# Tuning a nanobody against a DUF4258 protein

The target is a DUF4258 domain-containing protein from Planctomycetota, possibly a single domain of it: MNLHDALIDWDEPDDENSNTGHIAEHGLTPDEVESALFDGDTTFDVSDSSGRPIAFGKTVTGRFIAIVFEVLNIADPLIVRPITAYEVSEPRK

The starting binder is a nanobody (VHH): QVQLVESGGGLVQAGGSLRLSCAASGRTSSLLIMAWFRQAPGKEREFVAAVFKTGLSAYADSVKGRFTISRDNAKNTVFLQMNSLKPEDTAVYYCAAETTLRGVTSEEDYDYWGQGTQVTVSS

The two are predicted to dock like this:
């Protein structure tokens, strides 16, 4: 027993082609992406174009976003790497 | 909410095979990871196998090569194919599902649990 949250693999912000840079191009921060990934109402699907998992969730700042990520390590610890993220329209109910 | 219902348990002789199924219903779109755990009498519940919505899988060392987890996302069903069964595989097997991205192998990682199905392997 230890941490229950996945570890998130973020590149240094100054690296070219960093994932932090990719999400910043969409006006998002690592904290916003993490808040949506760990939100209890977040849903998951598989991206049609890449086969990667994609999360749809709401950030603590109230934005509804899509997050494409990959799993770097499955177990002990679970490590995921966000690839890109962007704001999307929340589905109507 | 999500409901999980296991089936497929029973009595089998050592060396035999069983296939467990777990059907998920309710808000299944949030189920990224589904897993099997087991609990033998007098022991703590332990991780057996997990599968991501993408098909990516993990296994406890004690079952690698003998058990195969798989998932049918269209039917919201996860399966555990158990081959080369041993008396030490005797346990109640529980289906579990995770809606928050946490971990894989700890029971605290999972939000929803089935009622369990008994697997008994006789020598």
């Amino acid at each position: 027993m230890n941490l229950h949250d996945a570890l998130i693999d973020w590149d240094e912000p100054d690296d070219e082609n960093s994932n932090t840079g990719h999400i910043a191009e969409h006006g998002l921060t690592p904290d916003e992406v993490e808040s949506a990934l760990f939100d209890g109402d977040t849903t998951f699907d598989v991206s049609d174009s890449s086969g990667r998992p994609i999360a749809f969730g709401k950030t603590v700042t109230g934005r509804f976003i899509a997050i494409v990520f990959e799993v770097l390590n499955i177990a002990d610890p679970l490590i995921v790497r966000p690839i890109t993220a962007y704001e999307v329209s929340e589905p109507r109910k | 909410q999500v409901q999980l219902v296991e089936s497929g348990g029973g009595l089998v002789q050592a060396g035999g095979s069983l296939r467990l199924s777990c059907a998920a219903s309710g808000r299944t779109s949030s189920l990224l990871i589904m897993a099997w755990f087991r609990q033998a009498p007098g022991k703590e519940r332990e991780f057996v196998a997990a599968v991501f919505k993408t098909g990516l899988s993990a296994y406890a060392d004690s079952v690698k090569g003998r058990f195969t987890i798989s998932r049918d996302n269209a039917k919201n069903t996860v399966f555990l194919q158990m081959n080369s069964l041993k008396p030490e595989d005797t346990a109640v097997y529980y289906c579990a599902a995770e809606t928050t991205l946490r971990g894989v192998t700890s029971e605290e990682d999972y939000d929803y649990w089935g009622q369990g199905t008994q697997v008994t392997v006789s020598s």

The site combines the target's strand residues Phe44, Val46, Pro53 and Val71, helical Leu37 and Phe38, and loops around His4 and Ile74. Initially, the binder's CDR1 lies against target Phe44, CDR2 stretches from Val46 to Ile74, and CDR3 meets the helix and both loops. Numbering is sequential along each chain, with no antibody scheme applied.

All structures and outcomes here are computed predictions, not measurements. Each step modifies the incumbent, the best design so far, and is compared with it. Substitutions are always in the binder.

## 1. Positions 54 and 101

Asparagine goes in place of Thr54, which packs against target Val46 and Pro53, and isoleucine in place of Leu101, which rests on target Leu37 and Phe38. Predicted affinity decreases sharply, and no reliable binding pose emerges. Added polarity at 54 or altered branching at 101 could be responsible.

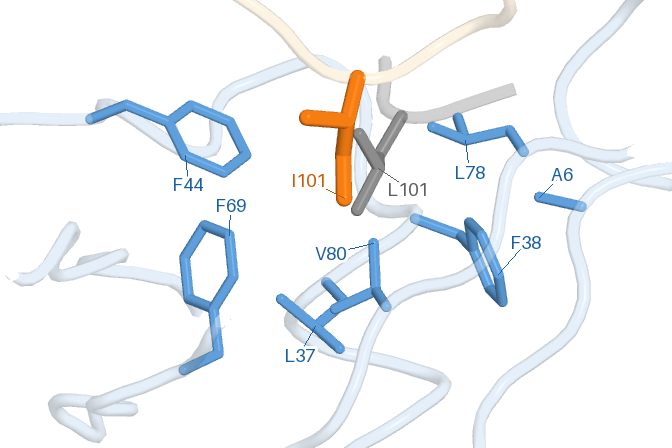
Isoleucine in place of Leu101 near target Leu37 and Phe38, with the old side chain gray, the new one orange and target residues blue. Throughout, dashed lines are the polar contacts of just the one model drawn; the text counts only contacts that most of the models share.

## 2. Position 100

This step puts tryptophan in place of Thr100, which only grazes target Phe38. The modelled interface deteriorates badly, leaving no trustworthy pose. The large indole may not fit beside the target's helix, or may distort CDR3.

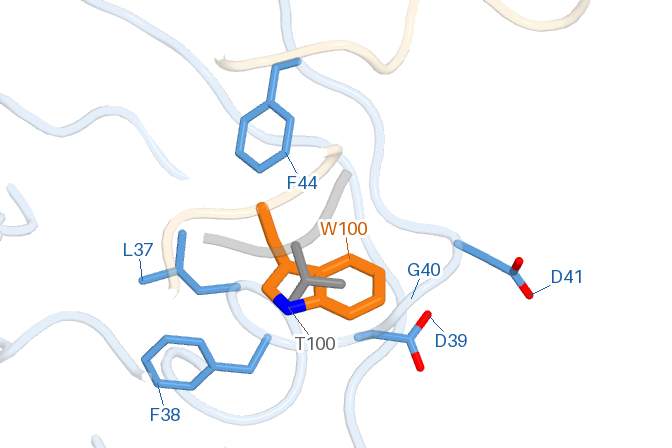
Tryptophan in place of Thr100, overlaid on the earlier pose near target Leu37 and Phe38.

## 3. Positions 33 and 53

Valine goes in place of Ile33, which brushes target Leu78, and leucine in place of Lys53, which contacts target Val46 and hydrogen-bonds to the backbone of target Phe44. The pair is predicted to boost binding and joins the incumbent.

Val33 makes no lasting contact, while Leu53 packs against target Phe44 and Val46. The binder's Phe52 trades target Leu78 for Pro53 and Phe69. Leucine plausibly suits this nonpolar surface better than a charged lysine, although neither substitution is tested alone.

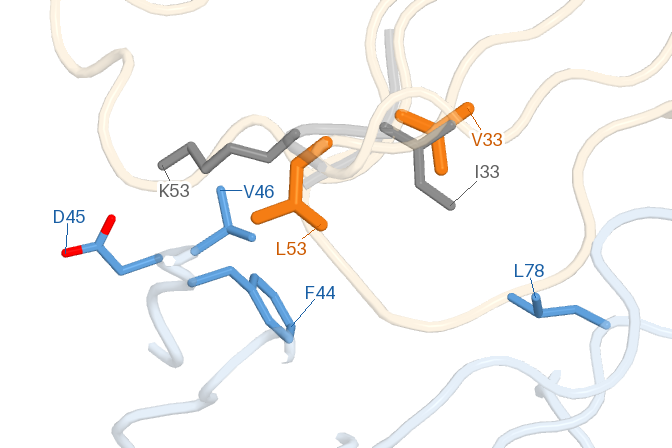
Leucine in place of Lys53 and valine in place of Ile33, with target Phe44, Val46 and Leu78.

## 4. Position 32

Next comes tryptophan in place of Leu32, which sits against target Phe44. Predicted affinity decreases steeply. The pose shifts: Trp32 meets target Met1 and Pro53 instead, and the binder's Leu53 also loses target Phe44. The indole seems too large for the existing arrangement.

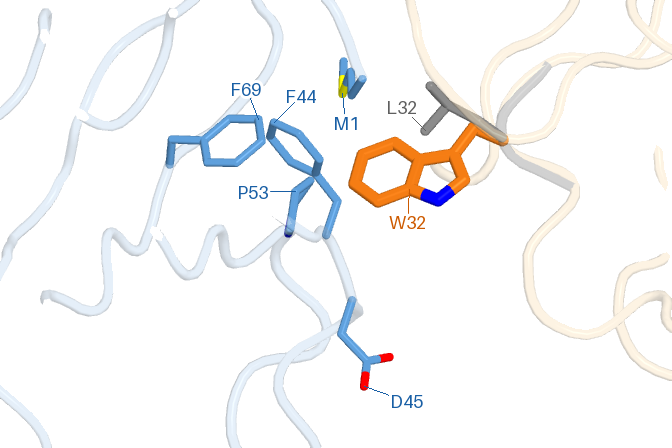
Tryptophan in place of Leu32 near target Met1, Phe44 and Pro53, with the old binder overlaid on the new pose.

## 5. Position 101

Tyrosine is tried in place of Leu101, now nestled among target Ala6, Leu37, Phe38, Leu78 and Val80. This is predicted to diminish binding greatly, and the complex has no dependable pose. That hydrophobic pocket probably cannot accommodate a longer, rigid side chain with a polar tip.

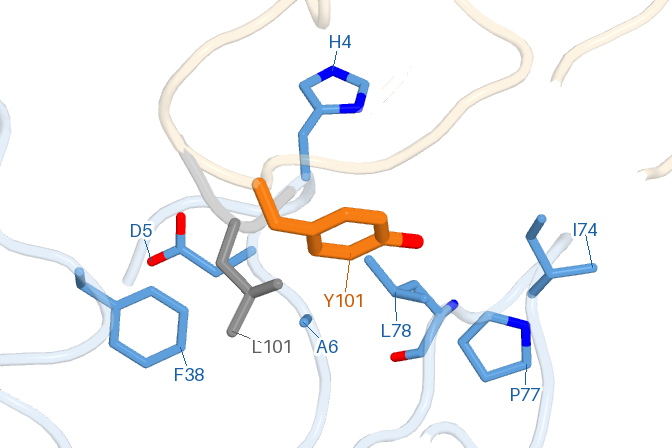
Tyrosine in place of Leu101, overlaid on the earlier pose near target Ala6, Phe38 and Leu78.

## 6. Positions 53 and 101

Lysine returns in place of Leu53, which covers target Phe44 and Val46, with glycine in place of Leu101, the occupant of the pocket at target Leu37 and Phe38. The modelled interface deteriorates severely, with no credible pose. Glycine would empty the pocket and loosen CDR3, but the restored lysine may share the blame.

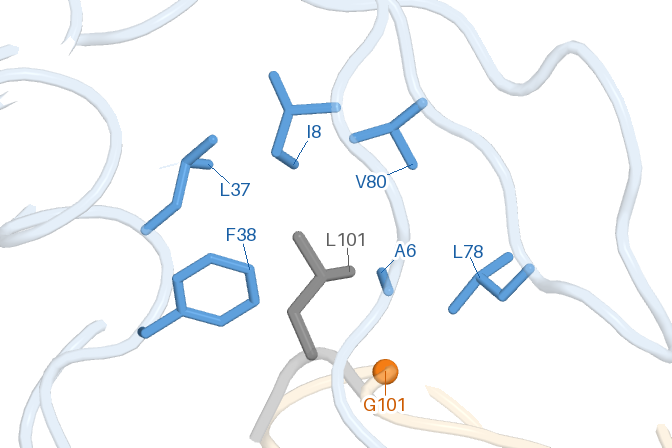
Glycine in place of Leu101, overlaid on the earlier pose near target Leu37, Phe38 and Val80.

## 7. Positions 56 and 101

Asparagine goes in place of Leu56, which lies on target Val71 and Ile74, and alanine in place of Leu101, in the same pocket as before. Predicted affinity decreases markedly, and the pose is again unresolved. Both substitutions remove hydrophobic surface, so either could account for the loss.

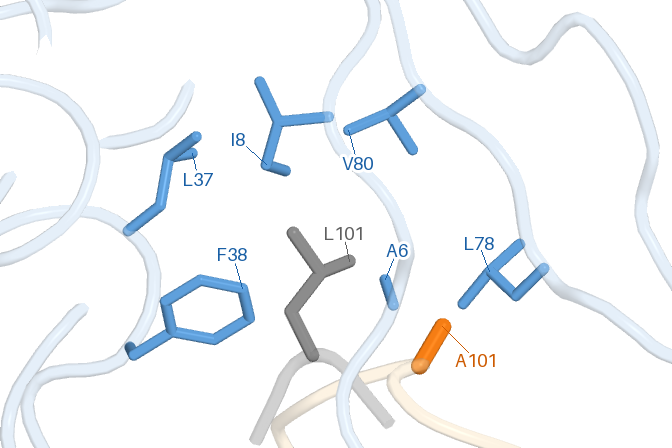
Alanine in place of Leu101, overlaid on the earlier pose near target Leu37, Phe38 and Leu78.

## 8. Position 58

Here tyrosine stands in place of Ala58, which just reaches target Ile74 and Ala75. The modelled interface improves, and the incumbent gains Tyr58. Its ring packs against both residues, probably bridging a gap that a methyl group leaves open.

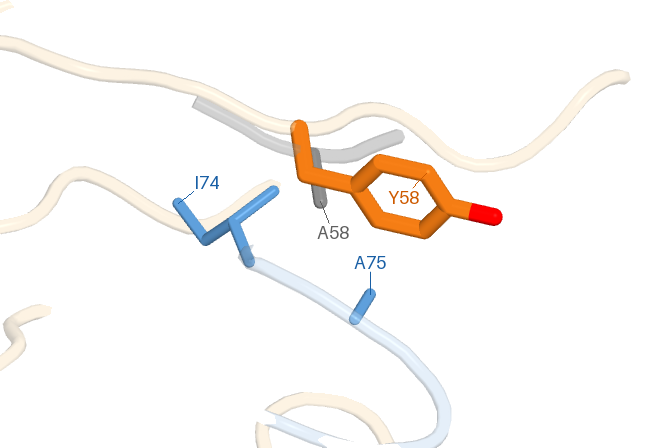
Tyrosine in place of Ala58 beside target Ile74 and Ala75.

## 9. Positions 30 and 32

Glycine goes in place of Ser30, which contacts target Thr43, and phenylalanine in place of Leu32, which contacts target Phe44. Together they are predicted to diminish binding substantially.

In a shifted pose, Gly30 skims target Val46, and Phe32 spreads over target Phe44, Asp45, Val46 and Pro53. However, the binder's Ser29 loses its backbone hydrogen bond to target Phe44. Glycine may make CDR1 too flexible, or the new ring may crowd the binder's Phe52.

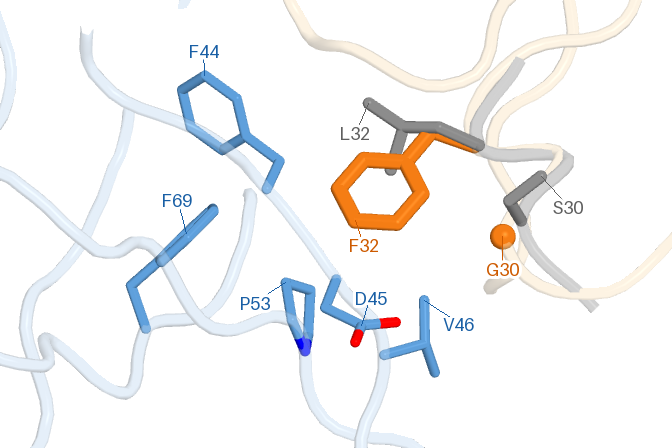
Phenylalanine in place of Leu32 and glycine in place of Ser30 near target Phe44 and Val46, with the old binder overlaid on the new pose.

## 10. Position 108

The substitution is leucine in place of Glu108, which lightly touches target His4. Predicted affinity holds steady, so Glu108 stays. Leucine does pack against the histidine, but this probably peripheral contact appears to add little.

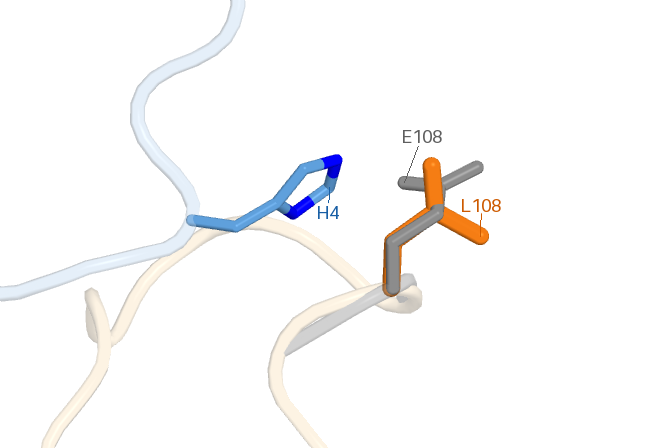
Leucine in place of Glu108 beside target His4.

## 11. Position 52

Leucine goes in place of Phe52, which packs against target Pro53, Phe69 and Val71. The modelled interface is about as good as before, and the incumbent stands. Leu52 contacts target Val71 and Ile74, while the binder's Arg27 gains a salt bridge to target Asp41. These gains may offset the ring's lost contacts.

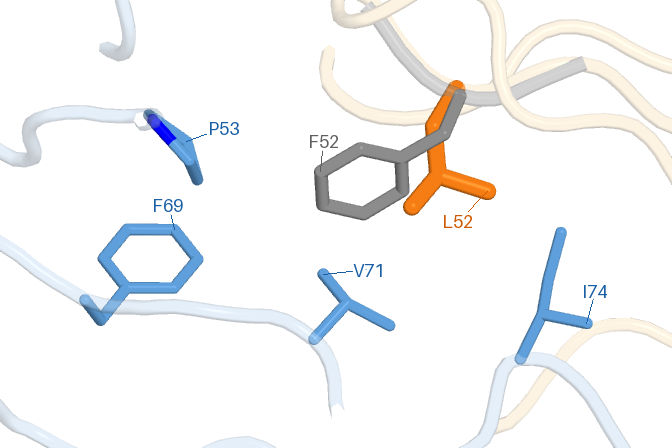
Leucine in place of Phe52 among target Pro53, Phe69, Val71 and Ile74.

## 12. Position 57

This step tries threonine in place of Ser57, at the fringe of target Ile74. Predicted binding is essentially unchanged, and serine remains. Threonine is just as marginal a contact, suggesting its extra methyl finds little to cover. The binder's Phe52 loses target Phe69 without evident cost.

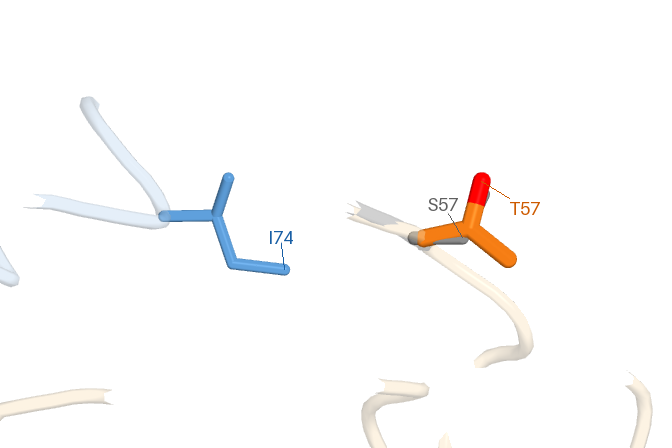
Threonine in place of Ser57 near target Ile74.

## 13. Position 101

With Tyr58 present, tyrosine again goes in place of Leu101, which shares a backbone hydrogen bond with target Ala6 and packs against target Leu37, Phe38, Phe44 and Val80. Predicted affinity decreases drastically, and no convincing pose forms. The repeated result suggests a local misfit that better packing elsewhere cannot rescue.

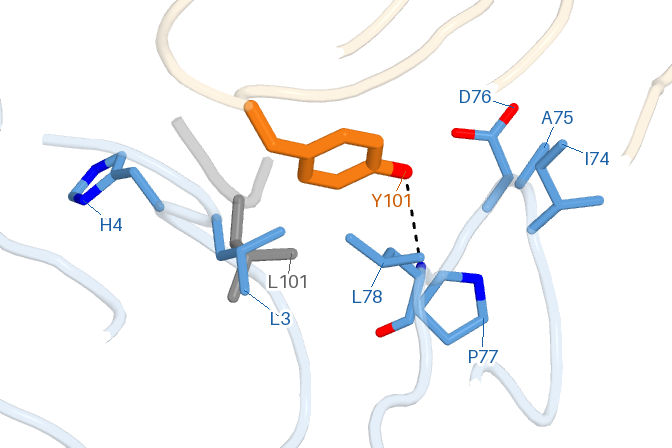
Tyrosine in place of Leu101, with target His4, Ile74 and Leu78.

## 14. Positions 32 and 52

Phenylalanine goes in place of Leu32, on target Phe44, and leucine in place of Phe52, on target Pro53, Phe69 and Val71. The modelled interface improves, and both substitutions enter the incumbent.

Phe32 keeps target Phe44 and takes over the old ring's partners, while Leu52 contacts target Val71 and Ile74. The salt bridge from binder Arg27 to target Asp41 reappears. Since Leu52 alone is neutral, Phe32 makes the difference in this background. Together with step 9, this suggests that the patch has room for one ring, better supplied from position 32.

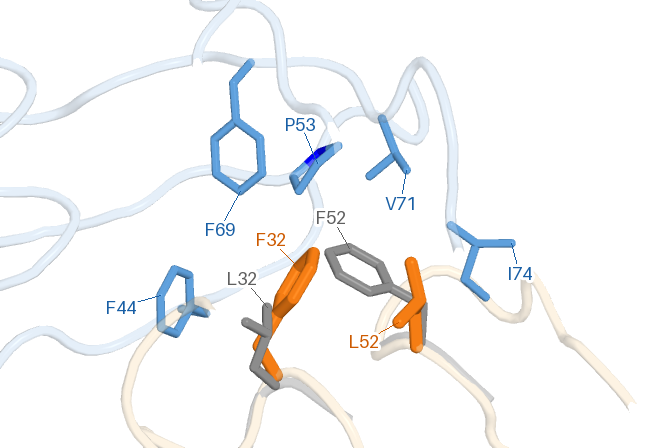
Phenylalanine in place of Leu32 and leucine in place of Phe52, with target Phe44, Pro53, Phe69 and Val71.

## 15. Position 104

Tyrosine goes in place of Val104, which packs against target Ile74 and Ala75. The modelled interface deteriorates considerably. Tyr104 keeps those partners, but the binder's Thr105 loses packing against target Asp76, and Phe32 loses target Pro53 and Val71. The bulkier ring may wedge the surfaces apart.

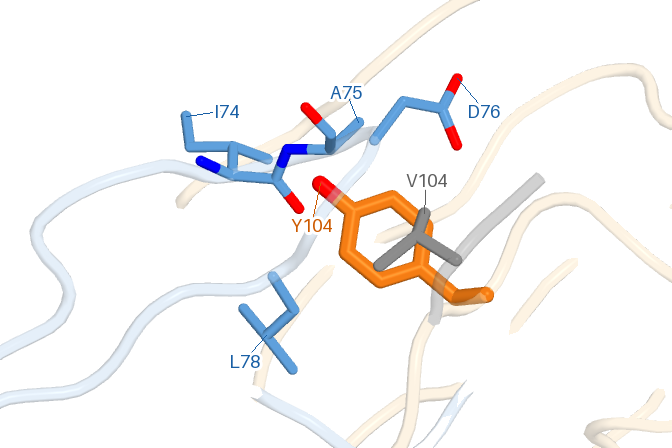
Tyrosine in place of Val104 beside target Ile74, Ala75 and Asp76.

## 16. Positions 32 and 104

Leucine returns in place of Phe32, which spans target Phe44, Pro53, Phe69 and Val71, with serine in place of Val104, on target Ile74 and Ala75. Predicted affinity decreases sharply.

Leu32 retains only target Phe44, Ser104 merely brushes target His4, and the binder's Arg27 loses its salt bridge. Thinner hydrophobic packing at both sites is the likely cause, though their shares cannot be separated.

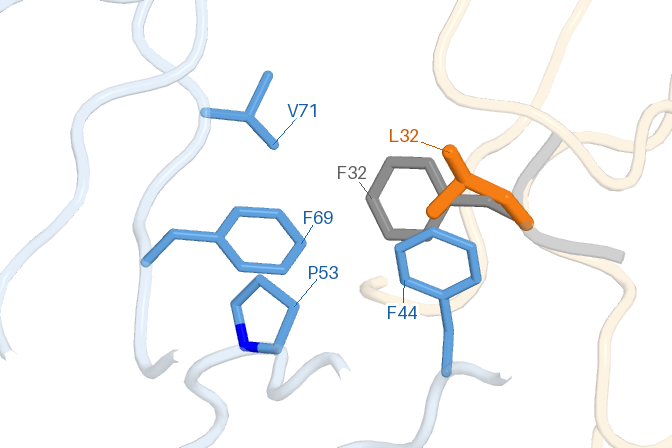
Leucine in place of Phe32, with target Phe44, Pro53, Phe69 and Val71.

## 17. Position 31

Isoleucine goes in place of Leu31, which has no persistent target contact. This is predicted to boost binding, and Ile31 is carried forward. It only grazes target Phe44, while the binder's Phe32 loses target Val71, so contacts do not explain the gain. Isoleucine's branching might help shape CDR1.

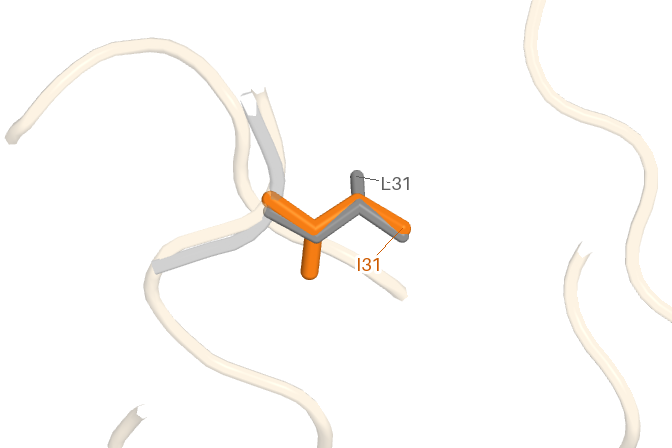
Isoleucine in place of Leu31, with no target residue near enough to draw.

## 18. Positions 31 and 58

Leucine returns in place of Ile31, which skims target Phe44, with serine in place of Tyr58, which covers target Ile74 and Ala75. The modelled interface deteriorates.

Leu31 makes no stable contact, and Ser58 keeps only target Ile74. The binder's Leu52 gains that residue as Leu56 loses it, and Arg27 loses a hydrogen bond to the backbone of target Asp41. Each substitution removes a side chain favored earlier, so both may contribute.

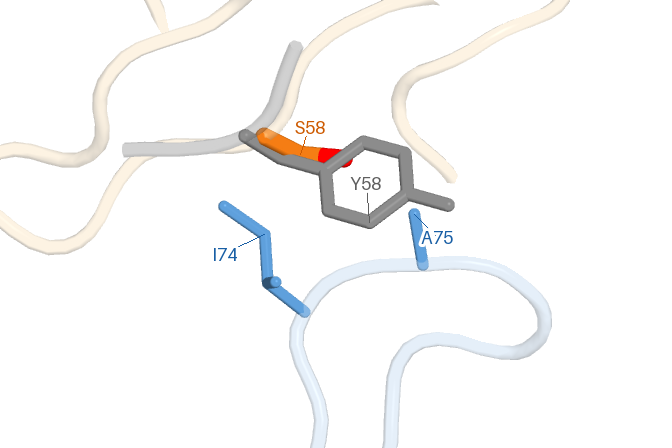
Serine in place of Tyr58 beside target Ile74 and Ala75.

## 19. Position 57

Methionine is tried in place of Ser57, still at the edge of target Ile74. Predicted affinity hardly moves, and the incumbent is retained. Like threonine, methionine only brushes that residue, suggesting this side chain points mostly away from the target.

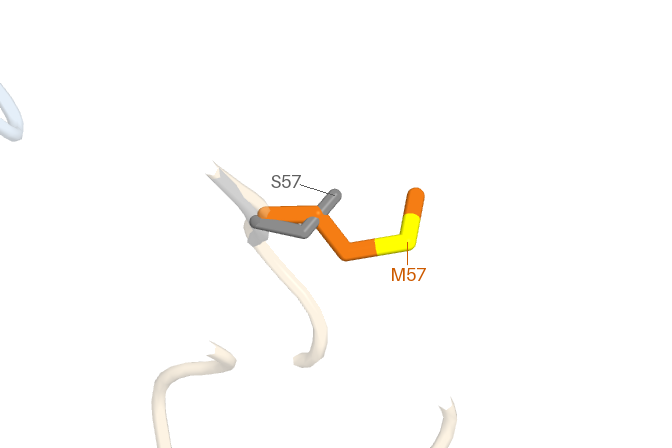
Methionine in place of Ser57, with no target residue near enough to draw.

## The resulting design

The best design comes from step 17 and carries Ile31, Phe32, Val33, Leu52, Leu53 and Tyr58. Its interface is confidently modelled, and its predicted binding is far better than the starting nanobody's.

Its sequence is: QVQLVESGGGLVQAGGSLRLSCAASGRTSSIFVMAWFRQAPGKEREFVAAVLLTGLSYYADSVKGRFTISRDNAKNTVFLQMNSLKPEDTAVYYCAAETTLRGVTSEEDYDYWGQGTQVTVSS

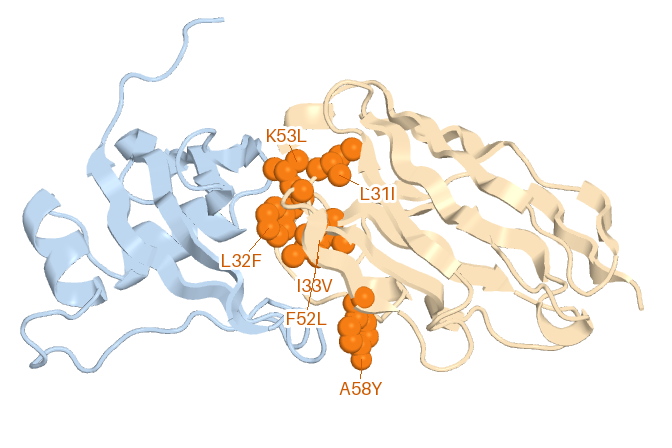
The final complex, with the target pale blue, the binder pale orange and side chains that differ from the start as orange spheres.

## What this target wants

The predictions favor closely fitted hydrophobic side chains. In CDR3, that means Leu101 against target Leu37 and Phe38, and compact Val104 against target Ile74 and Ala75. Across the strands, they favor Phe32 on target Phe44, Pro53 and Phe69, paired with the smaller Leu52 on target Val71, and Leu53 over target Phe44 and Val46. Binder Leu56 and the ring of Tyr58 cover the target's Ile74 region. Isoleucine is preferred at 31, for unclear reasons.

The modelled hydrogen bonds also seem worth preserving. Binder Ser29, Leu101 and Gly103 pair backbone to backbone with target Phe44, Ala6 and His4, respectively, while binder Arg27 reaches target Asp41 and binder Thr105 reaches target Asp76.

The predictions argue against tryptophan at 32 or 100 and tyrosine at 101 or 104. Shrinking 101 or 104, adding asparagine at 54 or 56, and glycine at 30 also look risky, though these appear only in paired substitutions. Positions 57 and 108 tolerate the changes tried, with no predicted gain.